# A minibinder interface on a bacterial TniQ family protein

The starting design was an 81-residue minibinder that lay against its target, a bacterial TniQ family protein, through helices 1 and 3. All structures and binding changes described here were computed, and none was measured experimentally.

Target sequence: MDENTVSYSPRYLAPYDDESISHYLGRWMRQPTVSISNPLSLSQKIGLGTTLWRWQRFYFNPPPTDEELEKIGTLMELEVERLQLMFPPEGETINSEPIRLCAACYAQIPYHRMQWQFQSTAGCEHHRFRLLSRCRSCGEQFPIPSQWGKGKCKQCGMLFKSMVKWQKGY

Starting design: SKELLNKMYDVFGKQMDIIMRNKSKLSDPKVAEKVLSKVKELGKQLVDPEIKEMHKALARELLEEQGFSQEFIDAYMKIFD

This is the structural model for those sequences.
């Protein structure tokens, strides 16, 4: 007798090659099979305290522990080594704010790249544009990438991809 | 209830965003006072005693983990008295 229950296990979601952990968490939780949409609630439910609240904001002090990575890797059906690629490499200094983006990249494939938060990143290498750190319509800072489900400024609604025309070369 | 818990998580997130954005400036008492005033205002939404205790425990956990001074943490906790 097998139960006719709806699966509560999240489905595998392939990360984009250089996707940030914040953006990936948001995409993962927006899947139809996931009943929890708040990263803090998810973090509490799986016994990780405030960890996912921190990771979605790029707060990596303390660094991810093996236990945390193993739990998340099991939940999201990712090898720990693959999961780690969504975090900054060892020795890389990041700025958790402002959130930065290349509108041209986003227009091609709509995701946040971890390297956009590196202090060492001068701009988008694919388009040779400086990264945007504020909405070009209203000047508001971008939301954390876990909240990019609609791909637009939280305050005024301008689409991120519509901001390409204001990007400058570097 | 689930609704009350979700409300607390939302308030907590907004409070910690304000605190973390100002972390490097909190040694300035004027900045700390302004930050705690904003945090207190947001906290007024939390009225259920059990939810308030859960919120305080969660905030202590995060603030200790992030290396905030015991002085700041104590000041934070007092805004809920």

Along binder helix 1, Y9 and F12 met target L40, M16 met target W53, and M20 met target Y59, while D17 and R21 formed salt bridges with target R57 and E97. On helix 3, L62 sat among target T50, W53 and R54, flanked by binder L58, E65 and Q66.

## Helix 3 and the target's R54 surface

L62E with Q66I was predicted to bind far more weakly than the starting design, the first parent. L62 had packed against target T50, W53 and R54, and Q66 had hydrogen-bonded to the backbone of target N61. The edited binder could not be placed reliably. Burying a carboxylate and removing a hydrogen bond could both have contributed.

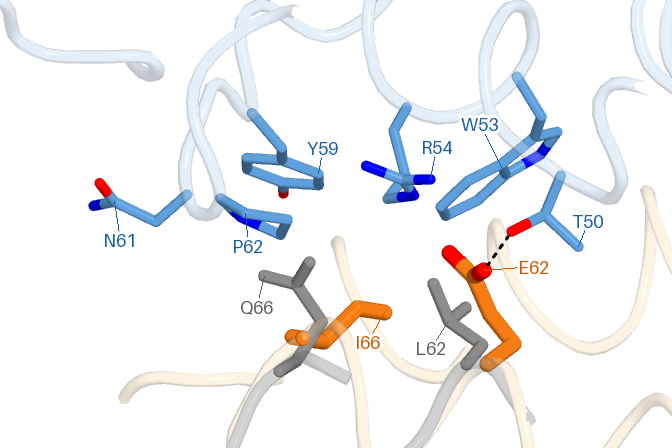
L62E and Q66I near target T50, W53, R54 and N61, with old side chains in gray, new ones in orange and target residues in blue. Only one of the repeated predictions is pictured each time, with dashes for its possible hydrogen bonds; a bond that most other predictions lack is treated as absent in the text.

## Helix 1 from target L40 to E97

Y9T with E61R was computed to be unfavorable. Y9 had covered target L40, S41 and Q44, whereas threonine kept L40 and hydrogen-bonded to target N38. Binder position 61 only grazed the target in either form. The smaller side chain may have offered too little surface, and binder R21 and E65 also lost packing.

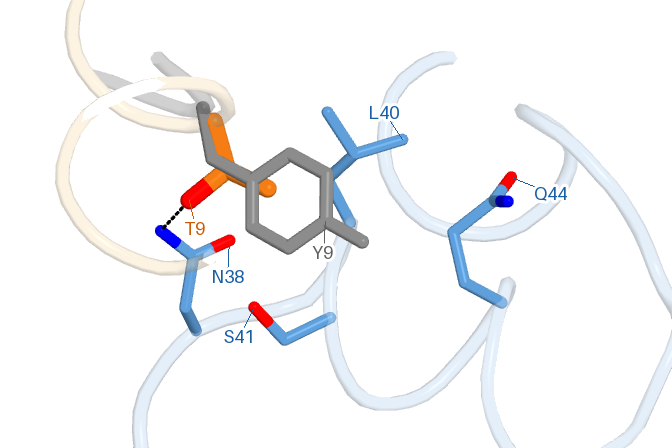
Y9T beside target N38, L40, S41 and Q44.

G13D with V39A was predicted to bind more tightly, and this design became the parent. Glycine had scarcely reached target W53 and R57, but aspartate hydrogen-bonded to W53, and binder F12 and M20 gained packing on that ring. Binder Y9 lost its contact with target Q44. Position 39, on helix 2, stayed off the interface, so D13 seemed the likelier cause, though it was not tested alone.

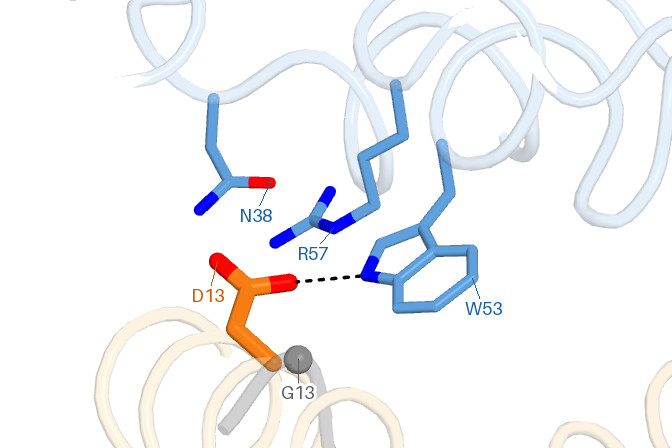
G13D beside target N38, W53 and R57.

M20V with R21K was less likely to bind than the new parent, by the model. Valine kept methionine's contacts with target W53 and Y59. Lysine still lay against target E97 but lacked arginine's salt bridge, which suggested that the broad guanidinium group suited this carboxylate better.

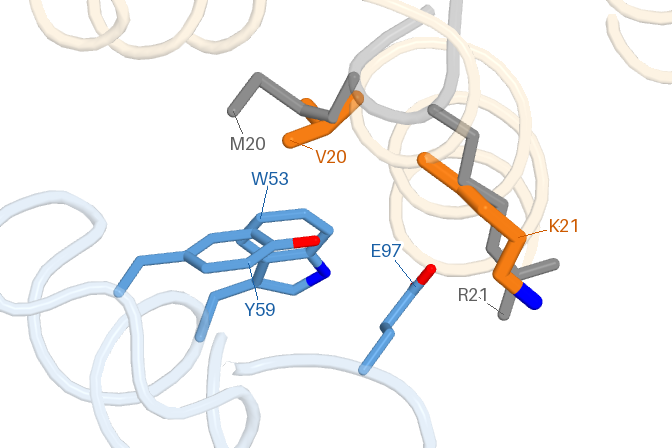
M20V and R21K with target W53, Y59 and E97.

K2T with D13I was predicted to impair binding severely. K2 had made no lasting target contact, while D13 had hydrogen-bonded to target W53. No dependable binding position emerged, plausibly because isoleucine's branched, nonpolar side chain cannot accept a hydrogen bond from the indole NH.

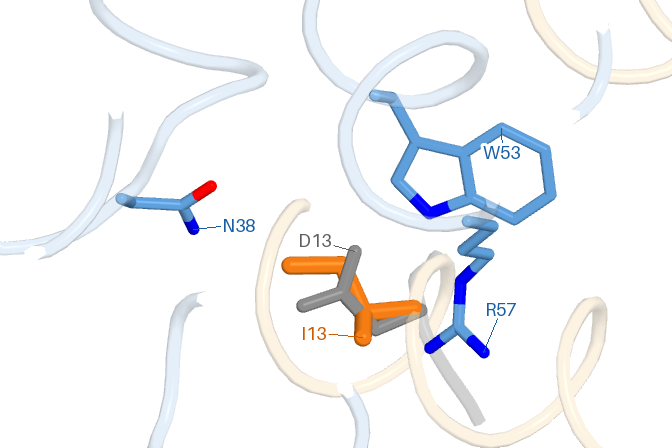
D13I near target N38, W53 and R57.

## Helix 2, behind the contact face

A32V with G43A was computed to be favorable, and both edits were carried forward into the next parent. Neither position held a steady target contact before or after, so direct contacts did not explain the gain. Alanine favors helices more than glycine does, and valine might have improved packing within the binder.

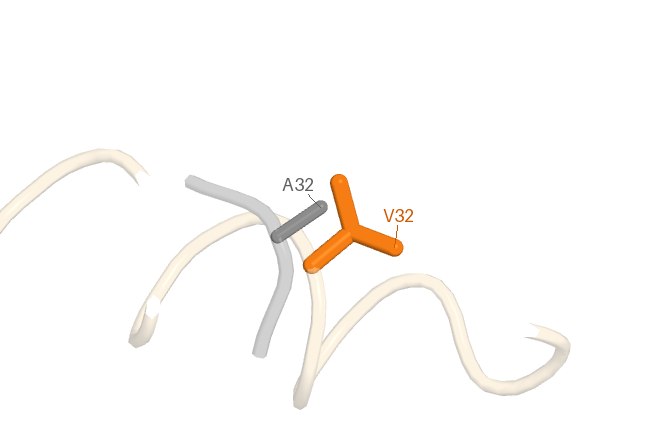
A32V, with no target residue near enough to be drawn.

## The surface around target L40, W53 and R57

Against this parent, F12H with E65T was predicted to bind more weakly. Histidine kept phenylalanine's contacts with target L40 and W53, but put a more polar ring on these hydrophobic residues. E65 had packed against target R54 and P62 and formed a salt bridge with R54, whereas threonine hardly reached them. Either edit could have been responsible.

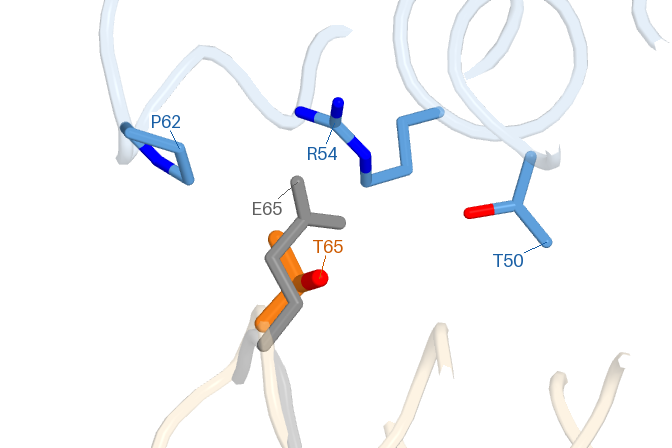
E65T beside target T50, R54 and P62.

The model rated F12Y with R21F far less likely to bind. Tyrosine still rested on target L40 and W53, though its hydroxyl may have been awkward there. Phenylalanine at binder position 21 only brushed target E97, giving up the salt bridge and offering no charge to complement the acid.

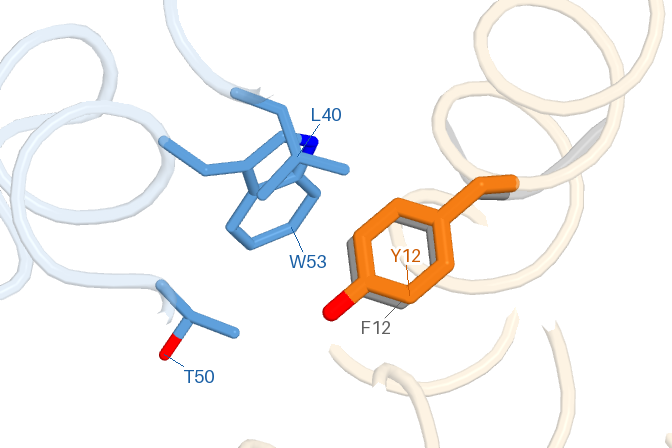
F12Y with target L40, T50 and W53.

F12L with L62D was computed to be strongly unfavorable. Both original residues had touched target W53, with F12 also meeting target L40 and L62 meeting target T50 and R54. The model could not settle on a placement. As with L62E, an acid had replaced a well-packed leucine, probably at a high desolvation cost, though the lost ring could also have mattered.

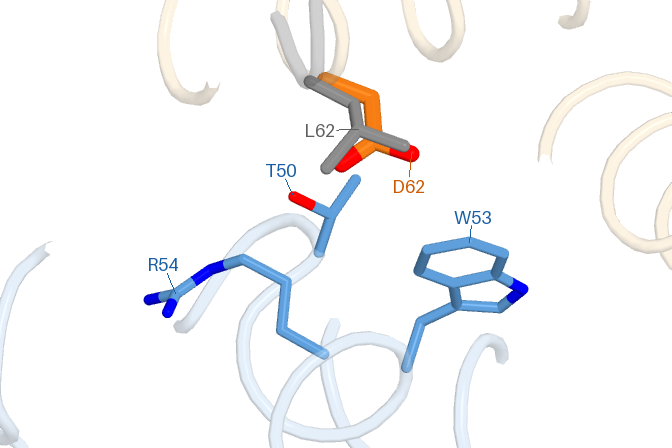
L62D laid onto the parent's pose, near target T50, W53 and R54.

Weaker binding was predicted for M16Y with D17E. Tyrosine extended methionine's contact with target W53 to R57 and Y59, and hydrogen-bonded to Y59. Glutamate paired with target K154, where aspartate had paired with R57. The binder shifted, however, drawing its F12 off target L40 and its M20 off target Y59. The new contacts apparently did not repay those losses.

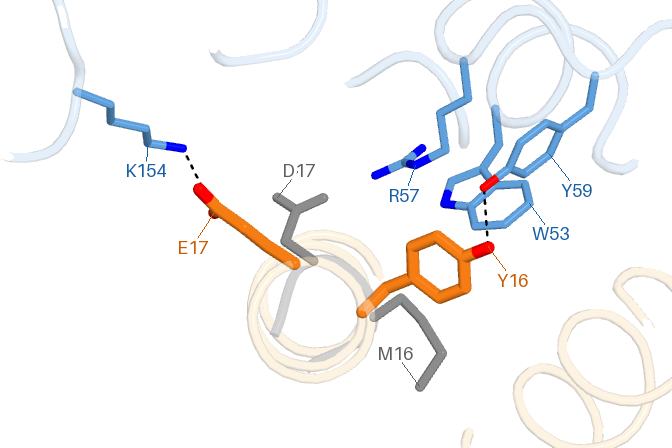
M16Y and D17E with target W53, R57, Y59 and K154, with the parent laid onto the new pose.

F12L with E65M was predicted to bind much more weakly. Leucine kept target L40 but lost W53, and methionine lay against target R54 without the salt bridge or the P62 contact. The binder moved, and its D13 lost both the hydrogen bond to target W53 and a salt bridge it made with target R57 in the parent. The F12 ring may have helped hold helix 1 in register.

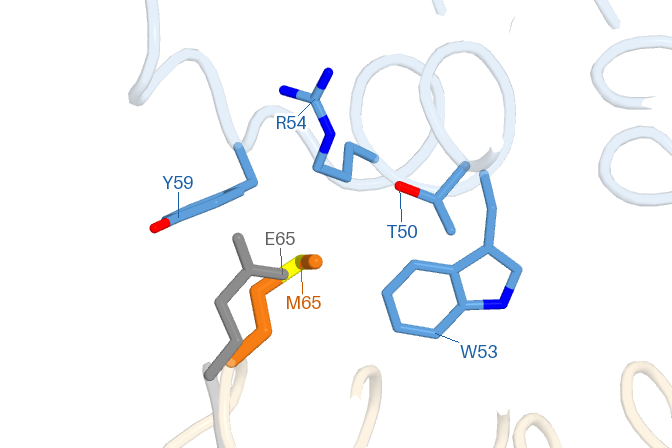
E65M near target T50, W53, R54 and Y59, with the parent overlaid on the new pose.

## The polar margins

D17Y with R21E was computed to be highly unfavorable. Tyrosine traded the salt bridge with target R57 for packing on target R57 and E97 and a hydrogen bond to E97. Glutamate brought a negative charge close to E97, formerly arginine's partner. Lost charge pairing and added repulsion probably outweighed the tyrosine's contacts.

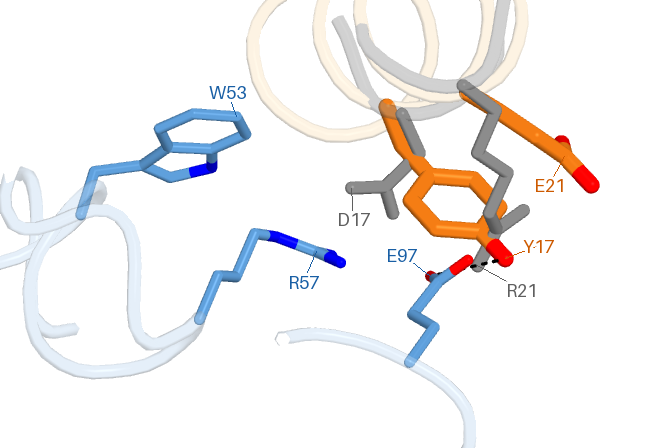
D17Y and R21E beside target W53, R57 and E97.

Y9H with Q66L was predicted to impair binding. Histidine retained the parent's packing on target N38, L40 and S41 and added hydrogen bonds to target S41 and Q44. Leucine, lacking glutamine's amide, lost the bond to the backbone of target N61 and made only glancing contact. Binder E61 also lost a hydrogen bond to the backbone of target T50, so these backbone bonds may have been worth more than histidine's additions.

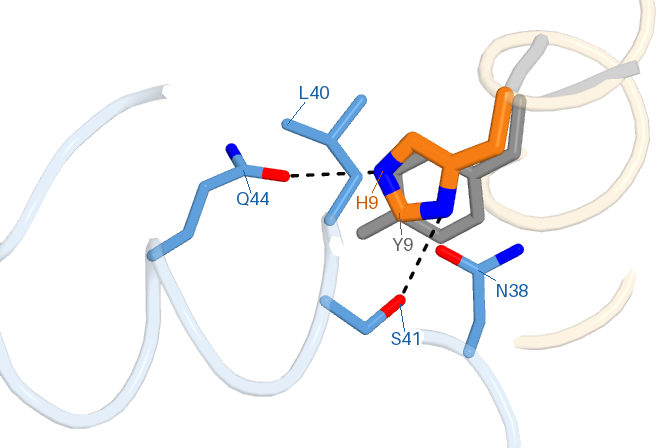
Y9H with target N38, L40, S41 and Q44.

## The stretch from target T50 to P62

Q15M with L62V was much less likely to bind, according to the model. Binder position 15 stayed off the interface. Valine kept leucine's contacts with target T50 and W53 but fell short of R54, and in the shifted binder R21 left target E97 for E140. Hydrophobicity alone seemed insufficient at position 62, where leucine's reach and helix preference may also have counted.

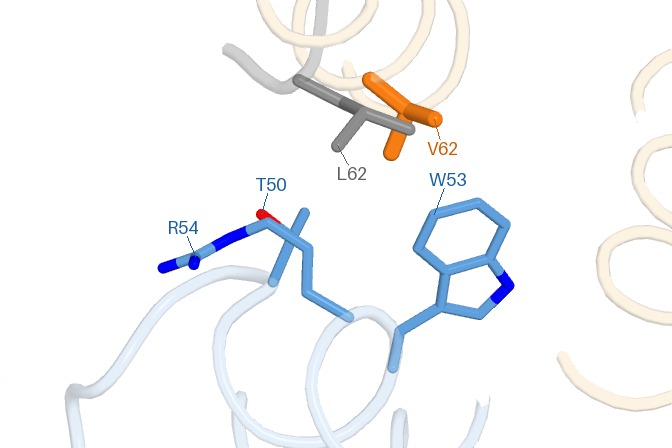
L62V beside target T50, W53 and R54.

F12L with M16I was predicted to impair binding greatly. Leucine lost target W53 and only skimmed L40, while isoleucine kept methionine's W53 contact. The binder slid, breaking the pair between its R21 and target E97. Every design containing F12L had fared much worse than the parent, which pointed to the ring, although a second edit was always present.

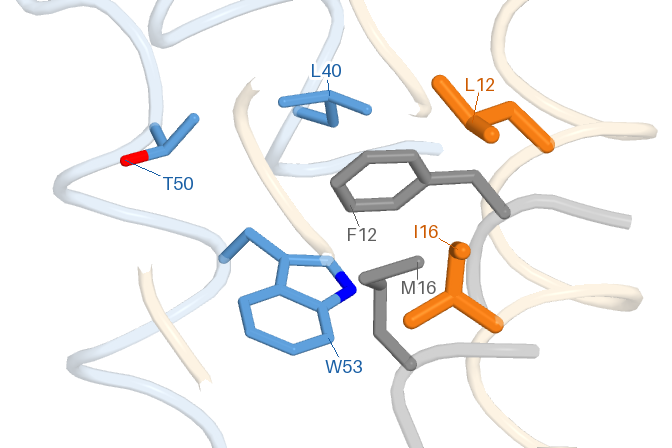
F12L and M16I near target L40, T50 and W53.

M20V with E65K was predicted to bind about as well as the parent. Valine preserved the contact with target Y59. Lysine still packed against target P62, but replaced the salt bridge to target R54 with a nearby like charge. That bridge therefore looked dispensable, though a new hydrogen bond from binder E61 to target T50 may have compensated. By inference, the earlier losses involving M20V or E65 owed more to the accompanying R21 and F12 edits.

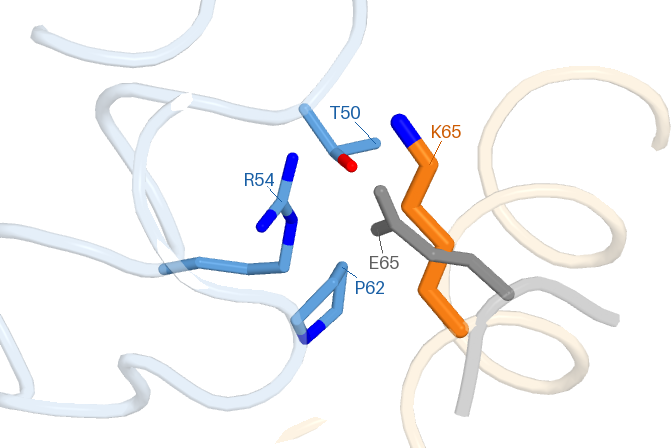
E65K with target T50, R54 and P62.

Far weaker binding was predicted for M20F with L62Y, compared with the unchanged parent. M20 had rested on target Y59, and L62 on target T50, W53 and R54. The edited design had no trustworthy placement, so crowding by the larger rings was only a plausible explanation.

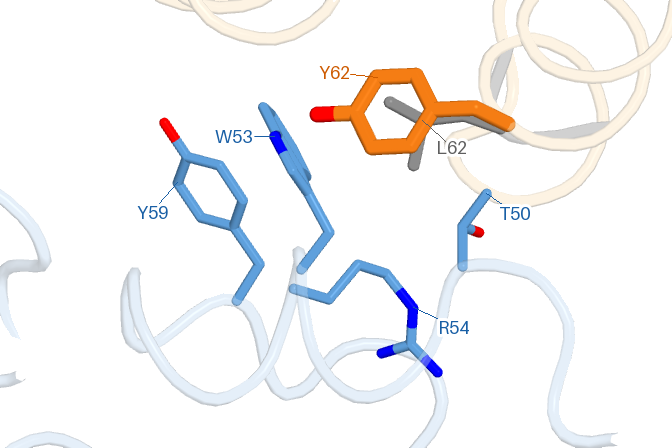
L62Y laid onto the parent's pose, beside target T50, W53, R54 and Y59.

## The whole interface

The best design carried G13D, A32V, V39A and G43A. It had a confidently modelled interface and was predicted to bind far more tightly than the starting design.

Final design: SKELLNKMYDVFDKQMDIIMRNKSKLSDPKVVEKVLSKAKELAKQLVDPEIKEMHKALARELLEEQGFSQEFIDAYMKIFD

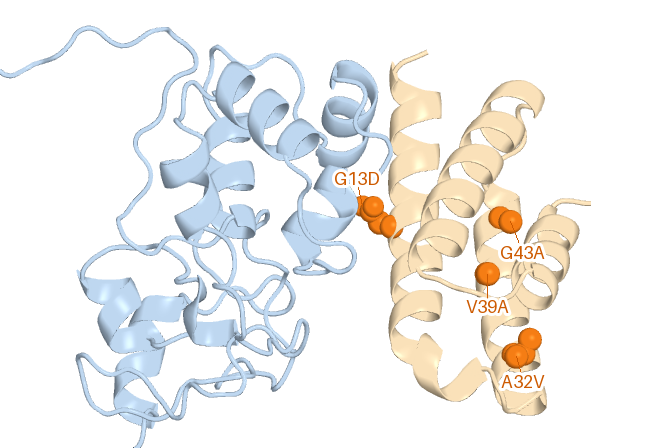
The final complex, with the target in pale blue, the binder in pale orange and side chains that differ from the start as orange spheres.

Because edits came in pairs, the preferences of single positions remained inferences. The predictions favored a hydrophobic center around target L40 and W53, built from phenylalanine at binder position 12, methionine at 16 and leucine at 62, with Y9 and L58 alongside. Around it they favored matched polar partners: binder D13 for target W53 and R57, D17 for target R57, R21 for target E97, and E61 and Q66 for the target backbone at T50 and N61. V32, A39 and A43 may have supported this face from helix 2.

The model tolerated valine at binder position 20 together with lysine at 65. It disfavored designs with an acidic, shorter or aromatic residue at 62, leucine or a more polar ring at 12, isoleucine at 13, or any of the tested replacements for arginine at 21.